A phenylalanine on a helix of the target, a 3-isopropylmalate dehydratase from Bacteroidota (possibly one domain of it), touches all three binding loops of the starting nanobody.

Target sequence: MYVRDLNGQQIEVTNLDQAIKQTGLFKEYSHKDESFSEFDKKQKAYWADMYEKLVALKERLSPH

Starting nanobody: QVQLVESGGGLVQAGGSLRLSCAASGSISNIFLVGWYRQAPGKERELVAAIYLFFGYTYYADSVKGRFTISRDNAKNTVYLQMNSLKPEDTAVYYCAATDLDTRDTYWGQGTQVTVSS

The two are predicted to dock like this:
């Protein structure tokens, strides 16, 4: 299955539960070295968007 | 412990190409992010390119976008940086760094010199 990222690219998702787990961690990650703060800010935004899309997809696919 | 071994640096003419390698060994199961960084004399270290190993997502600094390509070979635990259309301003020591998701520790290689002559 595929999800469109912030850059407009289609990203293949082969394991939805694992992708949710991984993106949930990536969106919170910051380097200890503050010289990477601008990189961390951009990456957090990217992965937070991906995480929300993946969670929404899982909710649409899940039986209640 | 994570060990990173960089290779592929050298002297090259402007417009030329080099391919850097970063081979990882040790306790690498939680390494999620590998980046190539560079530092020229008197300048701060800067991120050049990064790859997220679990998703294969890649990031490039604007200064190298379209010229450099980061890639991986999971069977060899190796990340590559293909550098094309090299410019004198690309001259620096290039470092590979790997980041552990759980501990947030970053492990650094020894660095490999890239020199681009005009």
């Amino acid at each position: 299955m595929y999800v469109r990222d912030l850059n407009g690219q289609q990203i293949e998702v082969t394991n939805l539960d694992q992708a949710i787990k991984q993106t949930g961690l990536f969106k919170e990650y910051s380097h200890k070295d503050e010289s990477f703060s601008e990189f961390d800010k951009k990456q957090k935004a990217y992965w937070a968007d991906m995480y929300e899309k993946l969670v929404a997809l899982k909710e649409r696919l899940s039986p209640h | 412990q994570v060990q990173l071994v960089e290779s592929g640096g050298g002297l090259v003419q402007a417009g030329g190409s080099l391919r850097l390698s970063c081979a990882a060994s040790g306790s690498i199961s939680n390494i999620f992010l590998v980046g190539w960084y560079r530092q020229a004399p008197g300048k701060e270290r800067e991120l050049v390119a990064a790859i997220y190993l679990f998703f294969g997502y890649t990031y490039y600094a604007d200064s190298v976008k379209g010229r450099f390509t980061i890639s991986r070979d999971n069977a060899k635990n190796t990340v590559y940086l293909q550098m094309n259309s090299l410019k004198p301003e690309d001259t620096a020591v290039y470092y590979c760094a790997a980041t552990d998701l759980d501990t947030r520790d970053t492990y650094w290689g020894q660095g490999t010199q890239v020199t681009v002559s005009s």

None of these binders has been made or tested; their structures and binding effects are all predictions. Numbering is sequential along each chain and follows no antibody scheme.

That phenylalanine, target F26, meets the binder's F32 in CDR1, Y52, F54 and F55 in CDR2, and L101 in CDR3. Each mutant is made from, and compared with, the working design: the best binder so far, initially the starting nanobody.

## Y52R

Problem: How does Y52R, in CDR2, change binding to the target?

Solution: It sharply erodes predicted binding. Y52 lies against target F26, Q43 and W47 and hydrogen-bonds to Q43. The mutant cannot be placed reliably, but a charged arginine probably suits this largely aromatic patch poorly.

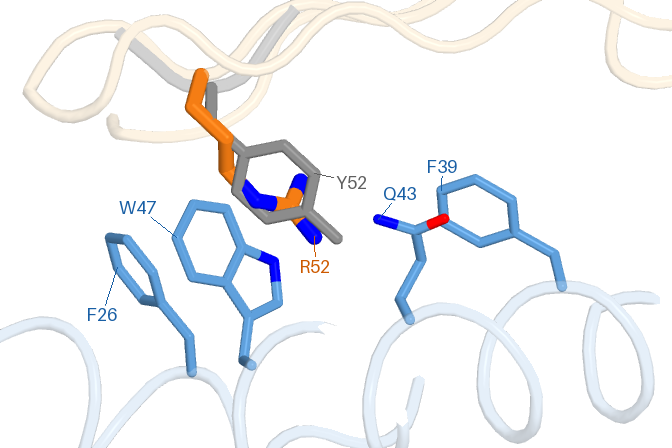
Y52R laid onto the earlier pose near target F26, Q43 and W47, with the old side chain gray, the new one orange and target residues blue. These views use one predicted model apiece and draw its polar contacts as dashes; the description keeps to bonds found in a majority of the models.

## Y52R and F55Y

Problem: What happens if we combine Y52R with F55Y?

Solution: Predicted binding gets much weaker, and no dependable pose emerges. Binder F55 normally nestles among target A19, Q22, T23, F26 and W47. Since Y52R alone is already very costly, the added hydroxyl cannot be judged.

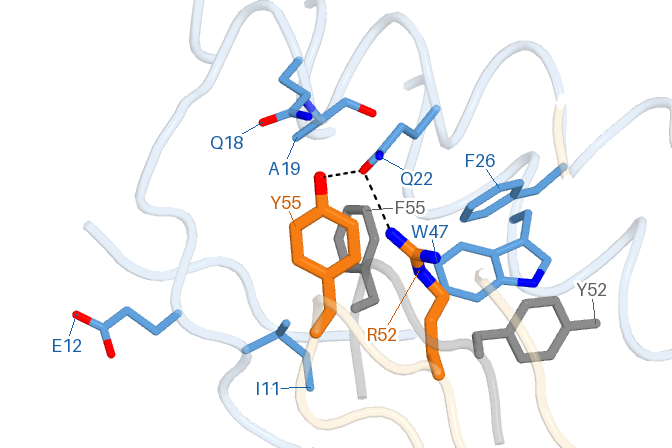
F55Y and Y52R with target A19, Q22, F26 and W47.

## Y52L and D105E

Problem: Do Y52L and D105E compromise binding relative to the working design?

Solution: Yes, severely in the prediction, which leaves the pose uncertain. Leucine lacks the ring and hydroxyl of binder Y52, while glutamate lengthens the CDR3 side chain that pairs with target K32. Either could be responsible.

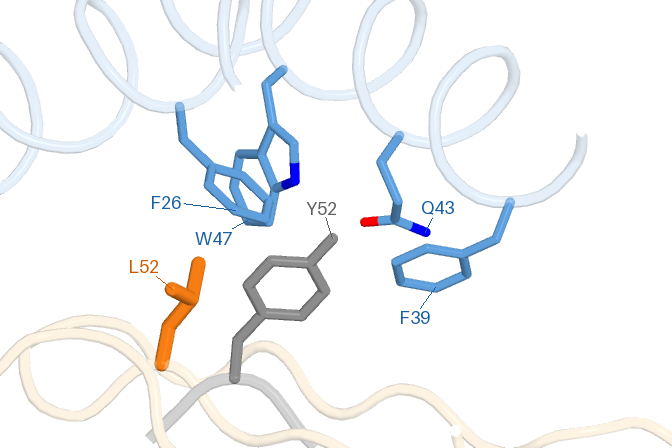
Y52L with target F26, F39, Q43 and W47.

## F54W and Y59D

Problem: Does the mutant with F54W and Y59D, both in CDR2, still hold the target as well?

Solution: Yes, it is predicted to hold far better, and it becomes the working design. W54 keeps contact with target F26 but loses Q22. D59 trades tyrosine's packing against target F39 for a salt bridge to K42 and a hydrogen bond to Q43.

Binder Y57 also gains a hydrogen bond to target N7, and binder T99 one to target H31, while binder L101 leaves target F26. The new charge pair plausibly helps, though this mutant cannot separate the two mutations.

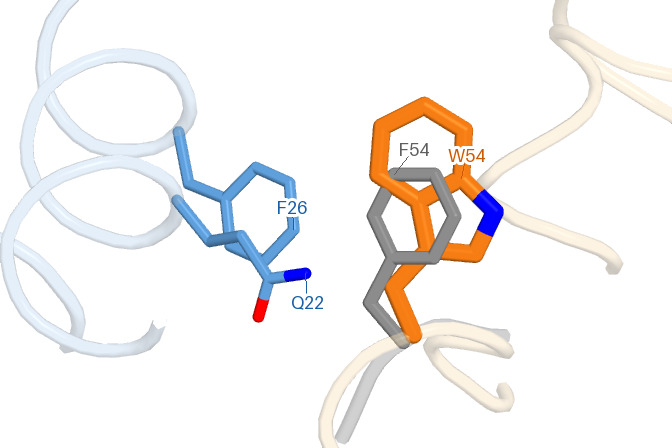
F54W with target Q22 and F26.

## L33A and R104K

Problem: What is the impact of L33A and R104K on binding strength?

Solution: Computed strength falls steeply, with no trustworthy pose. Alanine trims the CDR1 side chain that touches target F39, and lysine replaces a CDR3 arginine that lies along target Y29 and K32 and hydrogen-bonds to the S30 backbone. Both changes may contribute.

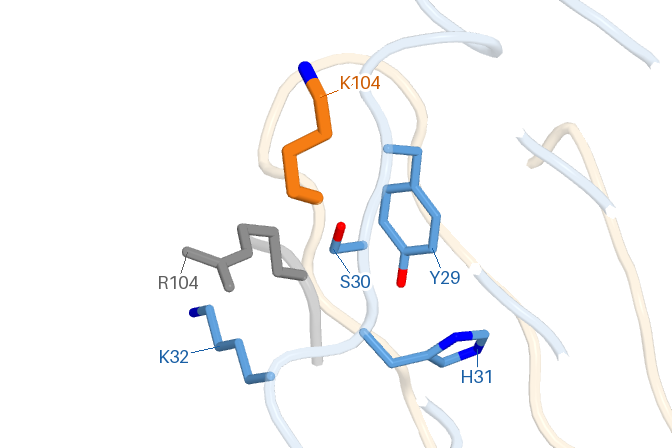
R104K with target Y29, S30, H31 and K32.

## F32Y and Y57F

Problem: Is it true that F32Y and Y57F would leave binding unaffected?

Solution: No, binding is expected to drop greatly. One mutation adds a hydroxyl beside target F26 and Y29; the other removes one from the tyrosine bonded to target N7. Without a reliable pose, the cause stays open.

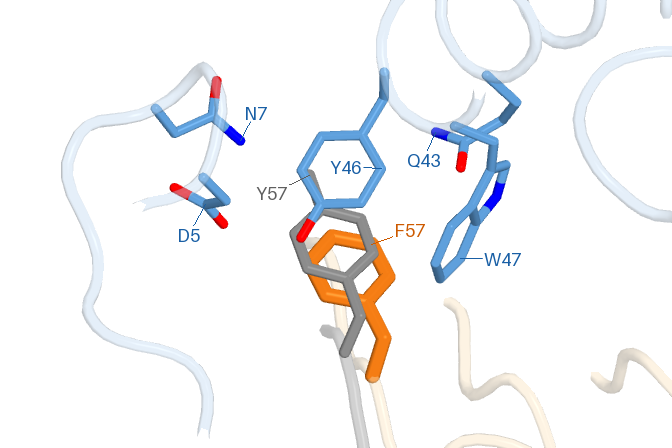
Y57F with target N7, Y46 and W47.

## Y57I and T103L

Problem: How do Y57I and T103L change binding?

Solution: They badly erode modelled binding, and the pose is unresolved. Isoleucine removes a ring that rests on target Y46 and W47. Binder T103 bonds to target K32 through the backbone, so its side chain's role is unclear.

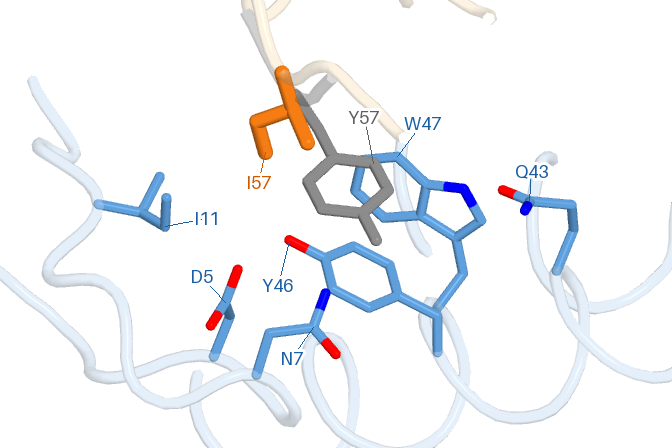
Y57I with target N7, Y46 and W47.

## W54E

Problem: What happens to binding if we go with W54E?

Solution: Nothing much is predicted to change, and W54 stays. Tryptophan's contact with target F26 disappears, and glutamate only grazes Q22. This suggests that a large ring is dispensable here.

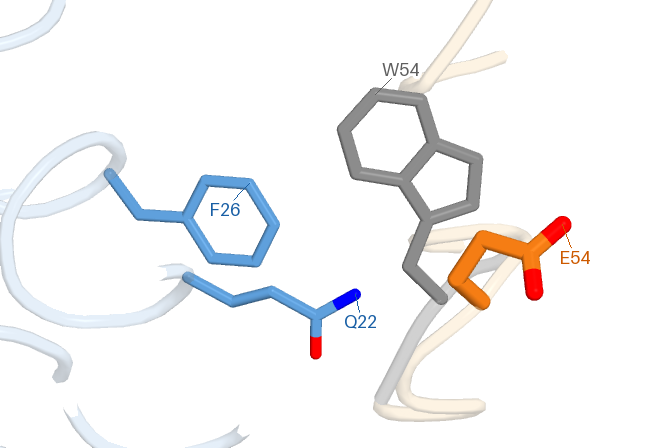
W54E with target Q22 and F26.

## A50M and W54Y

Problem: Do the CDR2 mutations A50M and W54Y compromise binding?

Solution: Yes, predicted binding suffers. M50 reaches target Q43 as well as F39, while Y54 leaves target F26 for Q18, A19 and Q22. The pose shifts: binder L33 swaps target F39 for Y29, and binder Y57 loses its bond to target N7. Methionine's bulk may displace the binder, but neither mutation is isolated.

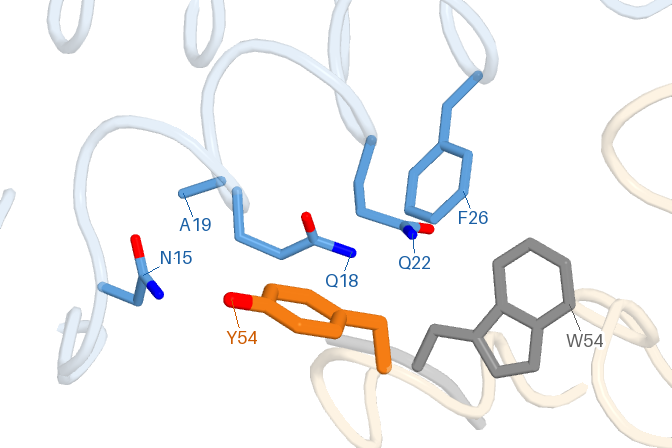
W54Y with target Q18, A19, Q22 and F26.

## F55L and D105A

Problem: With F55L and D105A, does the binder hold on as well as before?

Solution: No, its computed hold is far weaker. F55 touches target I11, A19, T23, F26 and W47; the smaller leucine keeps F26 and W47 and picks up Q22. A105 forfeits the salt bridge to target K32. Reduced packing and the lost charge pair could both matter.

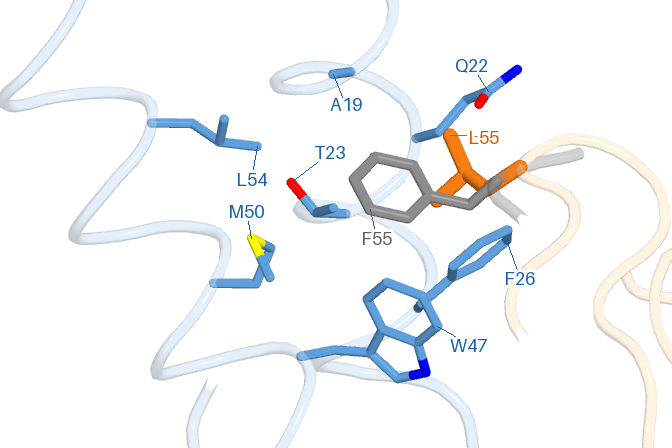
F55L with target A19, Q22, T23, F26 and W47.

## R104K

Problem: What impact does R104K alone have on binding strength?

Solution: Predicted strength decreases. Lysine keeps the charge but makes no lasting contact, giving up target Y29, K32 and the S30 backbone. Neighboring binder residues T99, L101 and T103 lose contacts too, so arginine's flat, hydrogen-bonding tip may help seat CDR3.

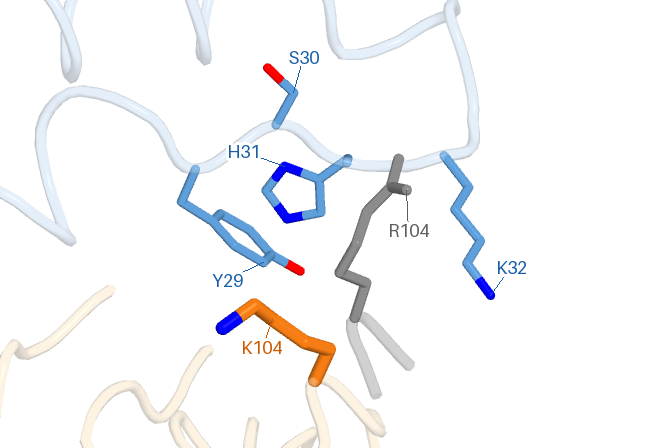
R104K beside target Y29, S30, H31 and K32.

## Y57D

Problem: Would Y57D leave binding unaffected?

Solution: No, modelled binding drops sharply. Aspartate still touches target Y46 and W47, and even hydrogen-bonds to Y46, but it loses the bond to N7 and sits close to target D5. Repulsion between the two acids probably compounds the loss of the ring.

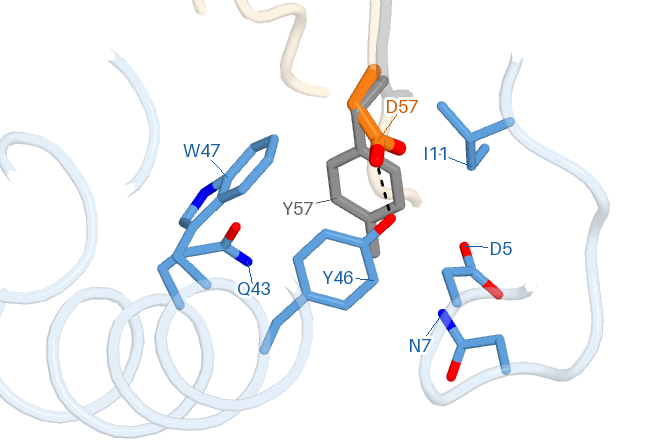
Y57D with target D5, N7, Y46 and W47.

## R104G

Problem: How does R104G change binding?

Solution: It erodes predicted binding. Glycine makes a backbone hydrogen bond to target Y29, but arginine's packing and its bond to target S30 are gone, and binder T99 no longer rests against target H31. The new bond apparently cannot replace the side chain.

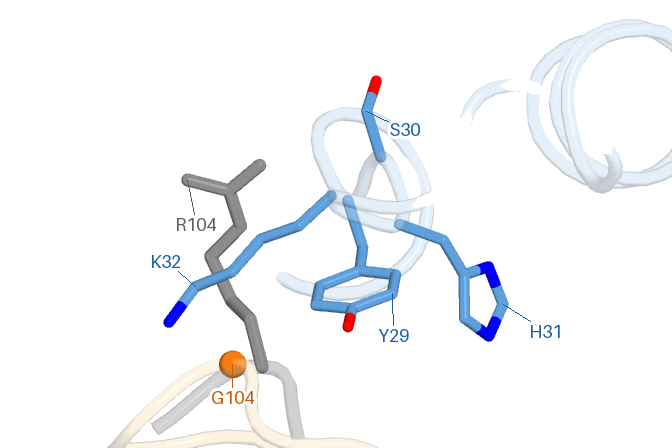
R104G with target Y29, S30, H31 and K32.

## T99D

Problem: What happens if CDR3 takes the mutation T99D?

Solution: Predicted binding improves greatly, and this mutant becomes the working design. Like threonine, aspartate touches and hydrogen-bonds to target H31, though contact with Y29 is lost and binder T106 leaves target F36. A carboxylate may be a stronger partner for histidine, but the contacts alone do not explain so large a gain.

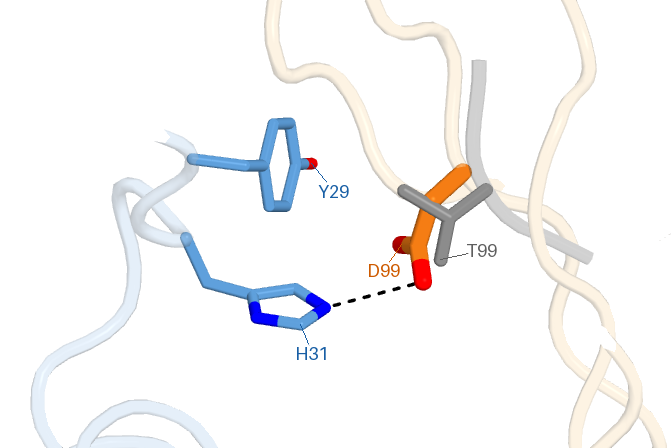
T99D with target Y29 and H31.

## D59Y and R104K

Problem: Do D59Y and R104K compromise binding relative to the new working design?

Solution: Yes, the prediction is weaker binding. Y59 returns to target F39, surrendering the links to K42 and Q43. K104 stays against target Y29 and K32 this time, but misses the S30 backbone. Both mutations remove polar contacts, so the cost may be shared.

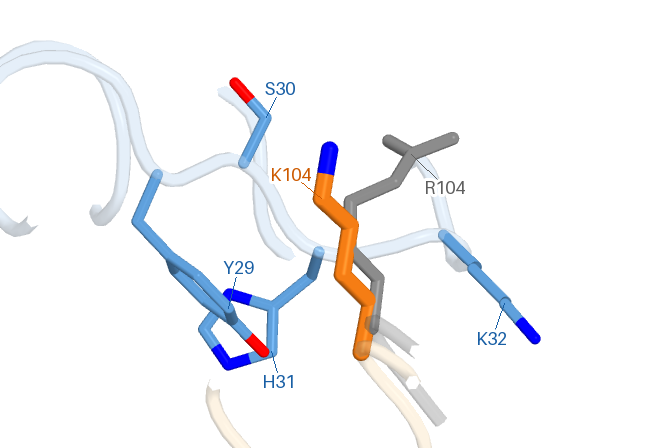
R104K near target Y29, S30, H31 and K32.

## W54E in the D99 design

Problem: With binder D99 in place, does a W54E mutant still hold on as well?

Solution: Yes, about as well in the prediction, and the working design keeps W54. Glutamate again gives up target F26 and merely brushes Q22, which binder F55 now touches. Position 54 appears tolerant in both backgrounds.

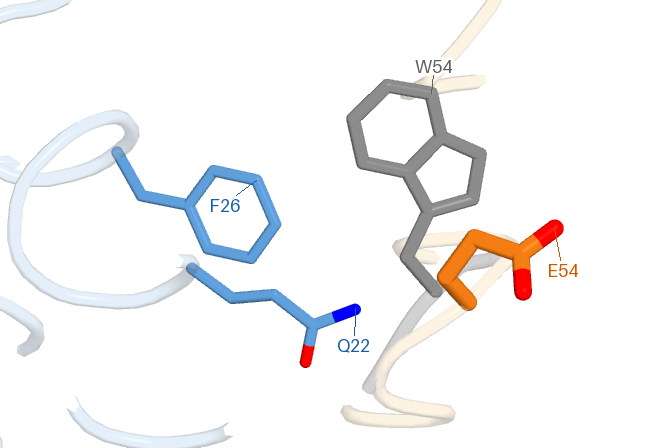
W54E beside target Q22 and F26.

## D59G

Problem: What does D59G do to binding strength?

Solution: Computed strength decreases. Glycine loses the salt bridge to target K42 and the hydrogen bond to Q43, and binder Y57 loses its bond to target N7. This single mutation supports the idea that D59 contributes in its own right.

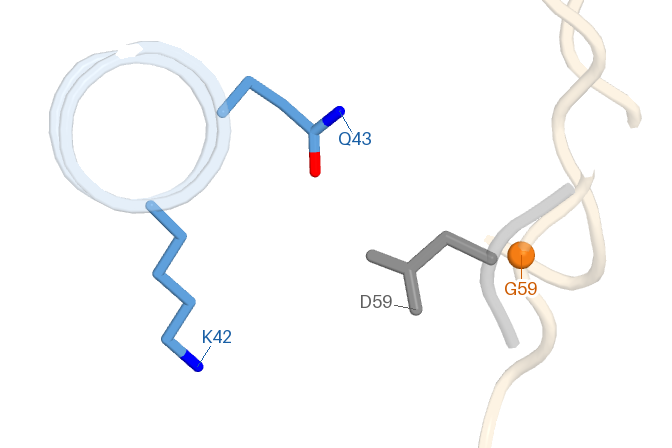
D59G with target K42 and Q43.

## Y57F and D59E

Problem: Is it true that Y57F and D59E would leave binding as it is?

Solution: No, it is expected to drop. F57 still lies against target Y46 and W47 but cannot hydrogen-bond to N7. E59 keeps the bond to target Q43 yet loses the K42 salt bridge, perhaps because it is too long. Either loss could explain the result.

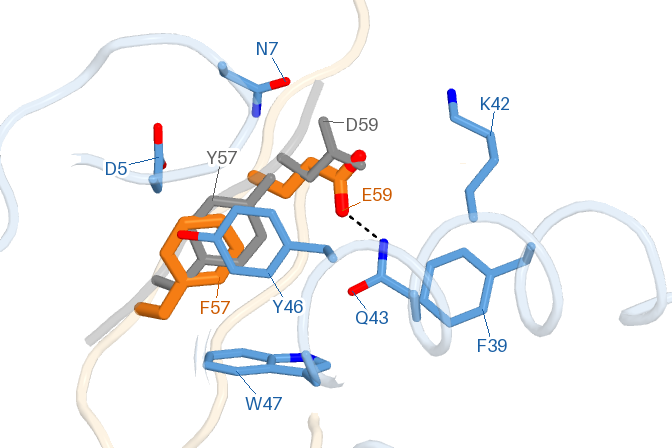
Y57F and D59E with target N7, K42, Q43, Y46 and W47.

## What this target wants

The best design overall carries F54W, Y59D and T99D. It is predicted to bind far better than the starting nanobody, with a confidently modelled interface.

Final sequence: QVQLVESGGGLVQAGGSLRLSCAASGSISNIFLVGWYRQAPGKERELVAAIYLWFGYTDYADSVKGRFTISRDNAKNTVYLQMNSLKPEDTAVYYCAADDLDTRDTYWGQGTQVTVSS

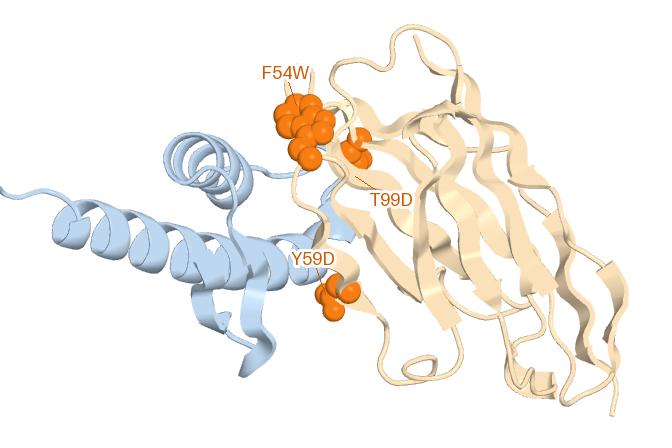
The whole final complex, with the target pale blue, the binder pale orange and the side chains changed by F54W, Y59D and T99D as orange spheres.

The predictions favor an aromatic core: binder Y52 and F55 against target F26 and W47, binder Y57 against target Y46 and W47, and binder F32 against target F26 and Y29. Binder L33, L47 and a small A50 cover target F39, while framework Y37 and W108 cover target F36. Of these binder positions, only 52 and 57 are probed by single mutations.

Around that core, they favor well-placed polar partners: aspartate at binder 59 for target K42 and Q43, aspartate at 99 for target H31, and arginine at 104 along the target loop from Y29 to K32. Binder D105 pairs with target K32, although its contribution is never isolated. Binder position 54 accepts tryptophan or glutamate about equally.

In the binder, the predictions disfavor arginine at 52, aspartate at 57 near target D5, glycine at 59, and lysine or glycine at 104. Keeping a residue's charge does not guarantee keeping its contacts, so shape and reach deserve equal attention.